# Shaping an antibody against a glycogen branching enzyme

The target was a 95-residue portion of the 1,4-alpha-glucan branching enzyme of Enterobacteriaceae, which builds the branches of glycogen. The site was a patch of strands and loops rich in lysine and arginine.

Target sequence: MSNRIDKDVINALIAGHFADPFSVLGMHYTDAGLEVRALLPDATDVWVIEPKTGRKVGKLECLDSRGFFSGVLPRRKNPFRYQLAVTWHGQQNLN

Starting antibody Fv: VH: QVHLVQSGAEVKKPGASVKVSCKASGYISTGYEIHWVRQAPGQRLEWMGWIDRDNGVTRYSQKFQDRVTITRDTSASTAYMELSSLRSEDTAVYYCALLFWLDNGGIIIIWGQGTMVTVSS VL: DIVMTQSPDSLAVSLGERATINCKSSQNLDDPDSPDIPLAWYQQKPGQPPKLLFYWVSNRASGVPDRFSGSGSGTDFTLTISSLQAEDVAVYYCHQDLGAPGTFGGGTKVEIK

Here is the predicted structure of the unmutated complex.
Amino acid sequence: MSNRIDKDVINALIAGHFADPFSVLGMHYTDAGLEVRALLPDATDVWVIEPKTGRKVGKLECLDSRGFFSGVLPRRKNPFRYQLAVTWHGQQNLN
Amino acid sequence: QVHLVQSGAEVKKPGASVKVSCKASGYISTGYEIHWVRQAPGQRLEWMGWIDRDNGVTRYSQKFQDRVTITRDTSASTAYMELSSLRSEDTAVYYCALLFWLDNGGIIIIWGQGTMVTVSS
Amino acid sequence: DIVMTQSPDSLAVSLGERATINCKSSQNLDDPDSPDIPLAWYQQKPGQPPKLLFYWVSNRASGVPDRFSGSGSGTDFTLTISSLQAEDVAVYYCHQDLGAPGTFGGGTKVEIK
Repeated sequence: MSNRIDKDVINALIAGHFADPFSVLGMHYTDAGLEVRALLPDATDVWVIEPKTGRKVGKLECLDSRGFFSGVLPRRKNPFRYQLAVTWHGQQNLN
Repeated sequence: QVHLVQSGAEVKKPGASVKVSCKASGYISTGYEIHWVRQAPGQRLEWMGWIDRDNGVTRYSQKFQDRVTITRDTSASTAYMELSSLRSEDTAVYYCALLFWLDNGGIIIIWGQGTMVTVSS
Repeated sequence: DIVMTQSPDSLAVSLGERATINCKSSQNLDDPDSPDIPLAWYQQKPGQPPKLLFYWVSNRASGVPDRFSGSGSGTDFTLTISSLQAEDVAVYYCHQDLGAPGTFGGGTKVEIK
């Protein structure tokens, strides 16, 4: 489990009880670098995509089986517009 | 260890199309891109386009976008490049290259052997 | 497209001597969003596909001898072979992947003098 995100915060997000979900979800600059976090129940694989090129720029790891994903993008310094390529349990879909 | 094997040499007339295949053997657990690059005799390398193996997203060089189509068959571990409306200037060796990034940020590029395409009247 | 200009076109160097290959881009390759400058060097011997030597300017690819080094920033980049060996006879290309499309330089042929 990543020590960067408090487990109690993850529990509150999943339960829908966290007052400011976007302080955790989305793209954030951290000590480890530029990080993307997402809540995607039933997703199995999640990639961050650069829209103008279509290239994968990082993979999110599942930190909680209820669908909390997070990953650091080691080759990016600054926030940018991004998309997620998501594979759902038993399916392959782009969102 | 991954190998790329391309289809054999082709001789075509102007106006025809050519479809070159690139088969990957071996296993890569991470996502990767398949790039197509050509080299006319005595000329520099020229990037044509790429395809994401997993989701099929493509991107083409502006020079070729009206004539090139890149596809893949994930069950056969094979990518294809089709170039239409051939002219003598398209005479070149066509390479496929498999590109992926390691978790540590390093880059791996694996090249196919090249496919000579000759366009002559 | 970003134009990559190499100099010289051809270079003859005695065994054991230094070979220096220059590459200049038509625009700054520094990426404000990445710590990595997307500039690579390739070696190509006759009848063979290219072989990657360096990526991100100075990051050595696996199996590349220590006598090779890459440097530069902005628009000016250099590949150096500190002590030329017979097996280093090849054409060398720089390549940028900042823009779409990525583009190659015109090549520098290195020969034994």

Nothing was measured in a lab: every structure and outcome here was a computer prediction. Antibody residues are marked HC (heavy chain) or LC (light chain) and numbered sequentially along each chain; unmarked residues belong to the target. Each step was built on, and compared with, the best design so far, called the current lead.

## CDR-H3 and CDR-L1

Step 1 swapped L to Y at HC position 99, in CDR-H3, and ranked worse. The leucine had made no steady target contact, and with tyrosine the antibody could not be placed reliably. The contacts offered no explanation, and the starting design stayed.

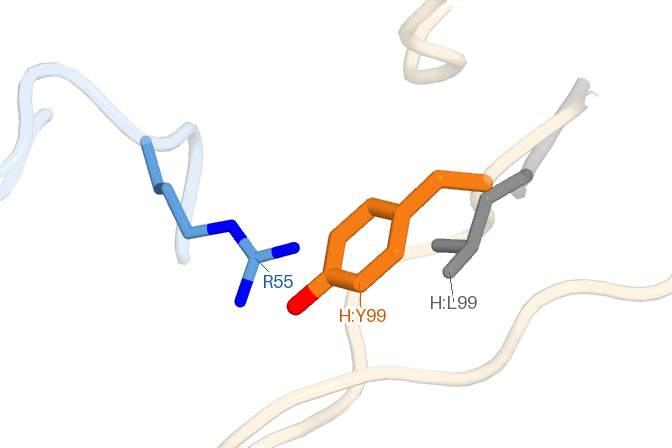
HC L to Y at position 99 near R55, overlaid on the earlier pose, with the old side chain gray, the new one orange and target residues blue. Dashes in these pictures mark polar contacts in a single prediction; some don't hold up in repeat predictions, and the text doesn't count them.

Step 2 combined HC T to S at position 30, HC W to M at 101, LC P to D at 35 and LC N to D at 59. It too ranked worse and was dropped. HC W101 had rested against R75 and LC P35 against K77, while HC T30 grazed W47 and LC N59 had no lasting contact. The variant's binding mode was uncertain, and no single swap could be blamed.

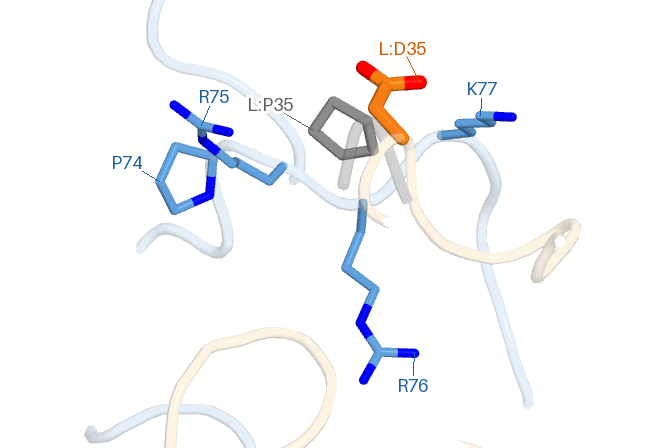
LC P to D at position 35, with target residues P74 through K77.

Step 3 made HC W to M at position 101, HC D to S at 103, LC P to D at 35 and LC D to S at 36. The set was computed to be favorable and became the current lead. The antibody shifted on the target, and HC M101 lay against V57 where the tryptophan had met R75. LC D35 kept the proline's contact with K77, added one with R75 and hydrogen-bonded to it backbone to backbone. LC S36 gained a hydrogen bond and packing with R75, while HC position 103 stayed out of steady contact. Two of these swaps had also appeared in step 2, so their company evidently mattered.

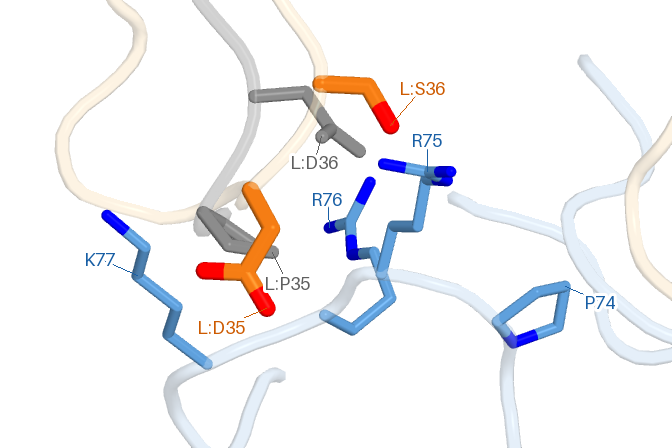
LC P to D at position 35 and D to S at 36, beside target residues P74 through K77.

## Around R55

Step 4, D to I at LC position 97 in CDR-L3, ranked far worse and was discarded. The aspartate had formed a salt bridge with R55, and without it no dependable pose emerged. Isoleucine offers neither charge nor hydrogen-bond acceptors in its side chain, so it probably left the arginine poorly compensated.

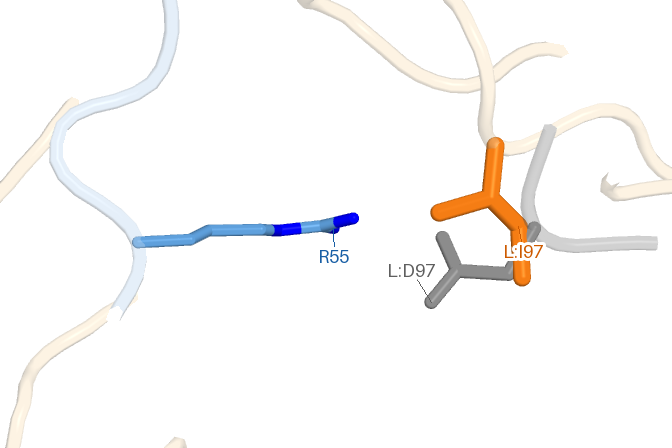
LC D to I at position 97, next to R55.

Step 5 changed four HC residues: T to D at position 30, E to Q at 33, R to N at 59 and L to P at 99. The result was computed to be strongly unfavorable and was not kept. HC E33 had supplied the other salt bridge to R55, and HC R59 had hydrogen-bonded to the backbone of K52 and T53. HC T30 and HC L99 had only brushed the target. Neutralizing the glutamate was one plausible cause among several for the unresolved pose.

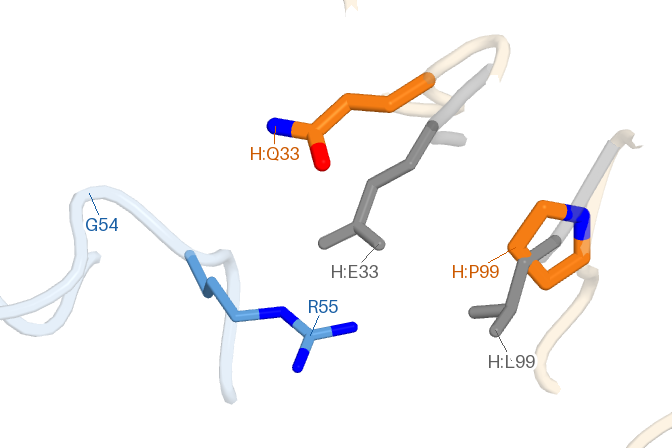
HC E to Q at position 33 and L to P at 99, overlaid on the earlier pose near G54 and R55.

Step 6 returned to L to Y at HC position 99, which now ranked better and joined the current lead. Leucine and tyrosine both made only glancing contact with R55, so the contacts did not account for the gain. The shift in step 3 may have given the ring a setting it lacked in step 1. A swap rejected in one background can be worth retesting in another.

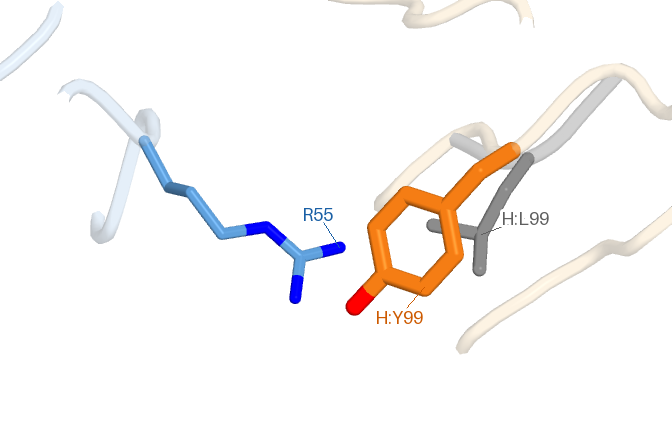
HC L to Y at position 99, beside R55.

## CDR-H1 and CDR-H2

In step 7, the HC received T to K at position 30, G to L at 31, V to G at 57 and R to V at 59. This ranked much worse, leaving the current lead unchanged. HC T30 had been hydrogen-bonded to W47 and HC R59 to the K52 backbone, while HC G31 and HC V57 had been marginal contacts. The new pose was unreliable. Lost hydrogen bonds, added bulk or another lysine near a basic surface could each have contributed.

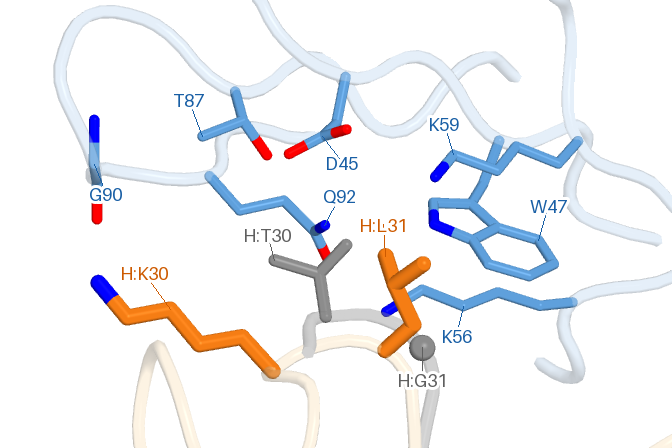
HC G to L at position 31 and T to K at 30, overlaid on the earlier pose near target residues including D45, W47 and K56.

Step 8 swapped W to Q at HC position 50 and was computed to be highly unfavorable. The tryptophan had packed against R55, whereas the glutamine variant found no convincing placement. A broad aromatic face suits arginine's long stem and flat charged tip, and glutamine probably could not replace that surface. The tryptophan stayed.

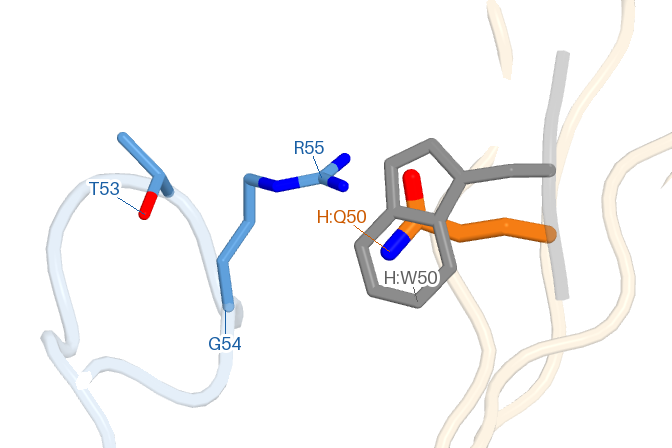
HC W to Q at position 50, with T53, G54 and R55.

## CDR-L1 and the R75 loop

Step 9, S to L at LC position 34, ranked better and was carried forward. The serine's hydrogen bond to the R75 backbone gave way to leucine packing against R76, while the backbone hydrogen bond to K77 survived. Elsewhere, HC Y99 settled against R55 and HC F100 against W47. The added packing seemed to outweigh the lost bond; arginine has a hydrocarbon stretch that a nonpolar side chain can cover.

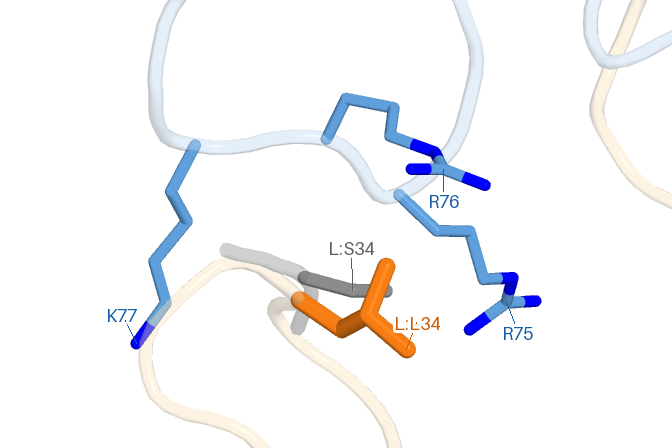
LC S to L at position 34, alongside R75, R76 and K77.

Step 10 swapped L to D at the same LC position, 34, and ranked worse, so leucine remained. LC D34 formed a salt bridge with R75, and LC D35 gained one with K77, but position 34 lost both its R76 packing and its backbone bond to K77. Exposed salt bridges compete with water, which may explain why two new ones did not repay the loss.

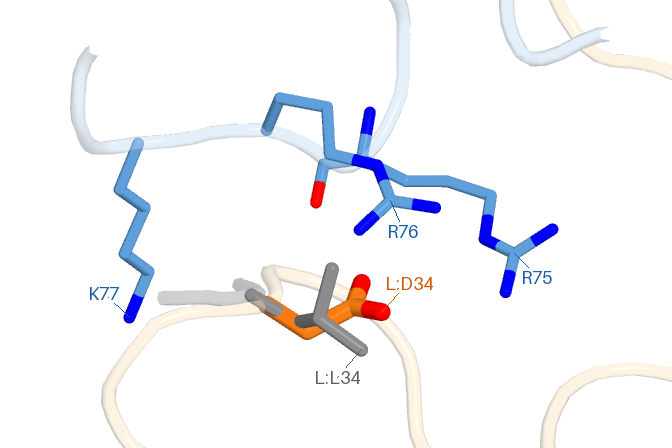
LC L to D at position 34, alongside R75, R76 and K77.

Step 11 made S to G at LC position 36, a swap computed to be favorable and taken into the current lead. Serine had packed against R75, which glycine only skimmed. However, R75 gained hydrogen bonds with the LC D35 backbone and with LC N59, while LC L34 lost its backbone bond to K77. Removing a side chain may have let the loop and the arginine settle into a better fit.

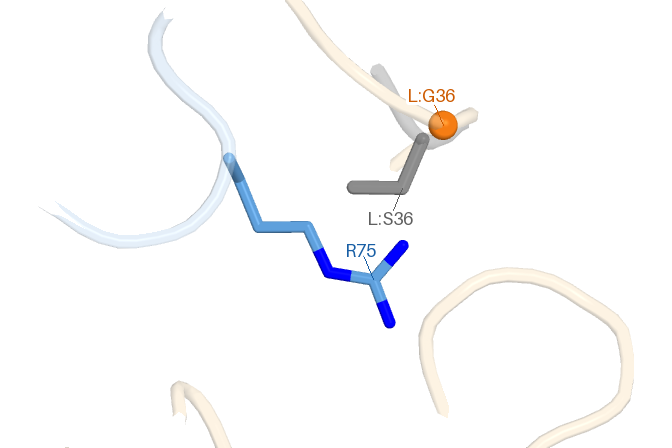
LC S to G at position 36, near R75.

## The CDR3 loops and their neighbors

Step 12 brought together HC G to I at position 31, HC G to L at 105, LC N to H at 59 and LC D to H at 97. It ranked far worse and was set aside. The glycines had lightly touched the target, HC G31 at W47 and K56 and HC G105 at P74. LC N59 had hydrogen-bonded to R75, and LC D97 had paired with R55. No clear pose remained; losing that acid echoed step 4, though the other swaps could also have hurt.

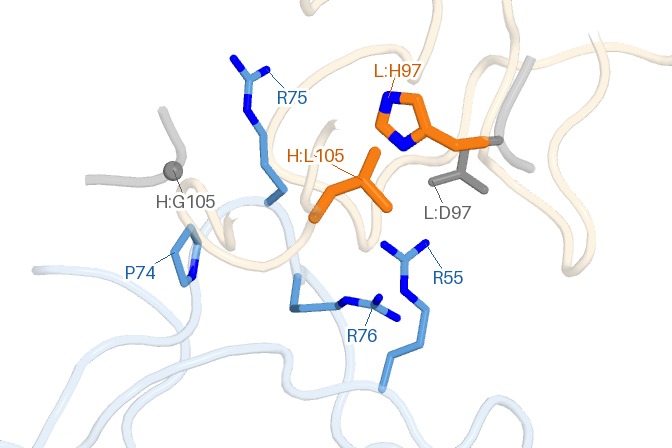
LC D to H at position 97 and HC G to L at 105, overlaid on the earlier pose with R55, P74, R75 and R76.

Step 13 swapped W to S at LC position 56, in CDR-L2, and was computed to be very unfavorable. The tryptophan had lain against R75, and the serine variant could not be docked with any certainty. As with HC W50, an arginine appeared to need a large aromatic partner, and the ring was retained.

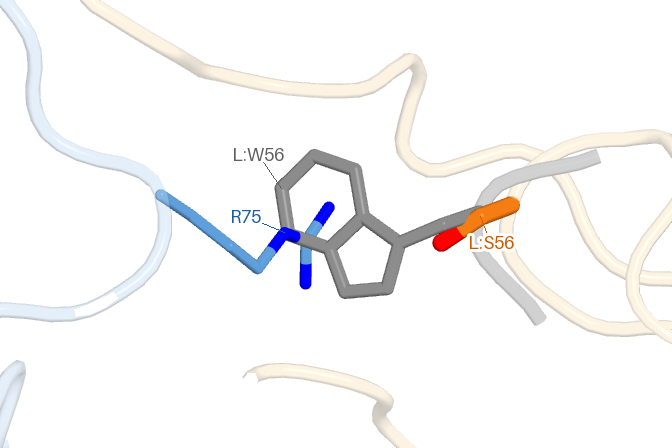
LC W to S at position 56, next to R75.

Step 14 comprised HC W to I at position 50, HC Y to K at 99, LC P to S at 32 and LC D to E at 97. It ranked much worse and was rejected. LC S32 preserved the backbone hydrogen bond to N78, but HC I50 and HC K99 had no steady contact where their predecessors had met R55. LC E97 traded the salt bridge for a backbone hydrogen bond to R55, and LC G99 added another. HC E33 also lost its salt bridge, HC T30 its bond to W47 and HC R59 its packing on T53. Keeping a negative charge at LC position 97 had not preserved the R55 network in this combination.

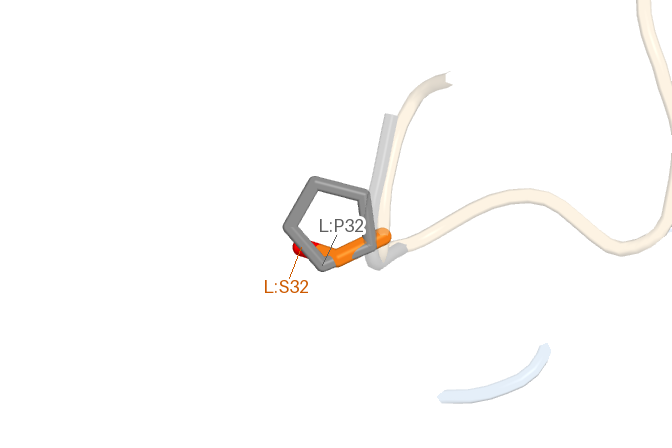
LC P to S at position 32, with no target residue near enough to draw.

Step 15 reversed an earlier swap, with M to W at HC position 101, and ranked far worse. Methionine had nestled against V57 and P74, but tryptophan only grazed W47 and R55, and HC T30 lost its contacts with D45 and W47. The slim, flexible chain seemed to fit a nonpolar spot that the rigid ring could not. This isolated one swap from step 3 as valuable in the current lead, and methionine stayed.

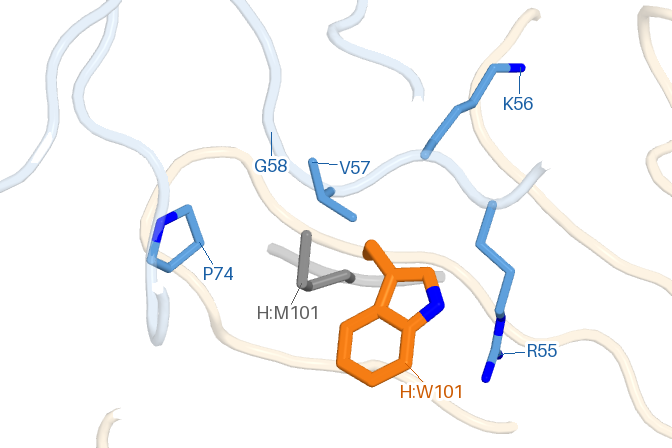
HC M to W at position 101, with R55 through G58 and P74.

Step 16 joined HC G to I at position 31, HC D to Y at 54, HC N to L at 104 and LC L to Y at 34. The combination was computed to be strongly unfavorable and was not adopted. HC D54 had formed a salt bridge with K56 and packed against Q92, and LC L34 had covered R76; the other two positions had been peripheral. With the pose undefined, lost charge pairing could not be separated from crowding.

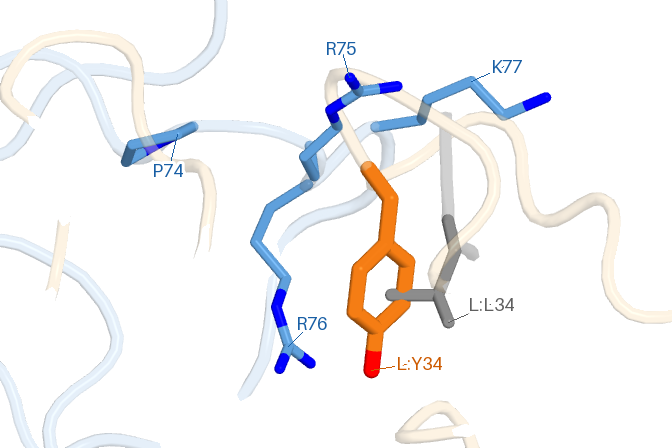
LC L to Y at position 34, overlaid on the earlier pose with P74 through K77.

## What the site asks of a binder

The best design was the one from step 11, which ranked far better than the start and had a confidently predicted interface. It carried HC Y99, M101 and S103, and LC L34, D35 and G36.

Final design: VH: QVHLVQSGAEVKKPGASVKVSCKASGYISTGYEIHWVRQAPGQRLEWMGWIDRDNGVTRYSQKFQDRVTITRDTSASTAYMELSSLRSEDTAVYYCALYFMLSNGGIIIIWGQGTMVTVSS VL: DIVMTQSPDSLAVSLGERATINCKSSQNLDDPDLDGIPLAWYQQKPGQPPKLLFYWVSNRASGVPDRFSGSGSGTDFTLTISSLQAEDVAVYYCHQDLGAPGTFGGGTKVEIK

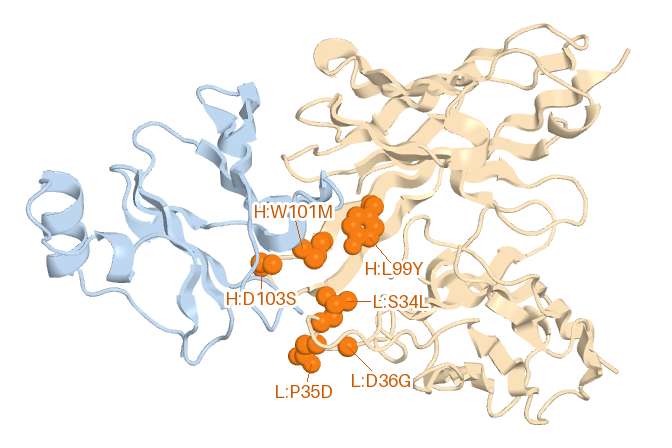
The whole final complex, with the target pale blue, the antibody pale orange and side chains that differ from the start as orange spheres.

The predictions favored giving R55 and R75 both an aromatic surface and polar partners. R55 took HC W50 and the acids HC E33 and LC D97; R75 took LC W56, LC N59 and the LC D35 backbone. Acids at HC positions 52 and 54 paired with K56, HC T30 hydrogen-bonded to D45 and W47, and HC R59 held the backbone from P51 to T53, though none of these four was tested alone.

Fit mattered alongside charge. The predictions preferred methionine at HC position 101 against V57 and P74, leucine at LC position 34 against R76, glycine at LC position 36 and, in the shifted pose, tyrosine at HC position 99. They disfavored replacing HC W50, LC W56 or LC D97, restoring tryptophan at HC position 101, and trading the R76 packing for extra salt bridges.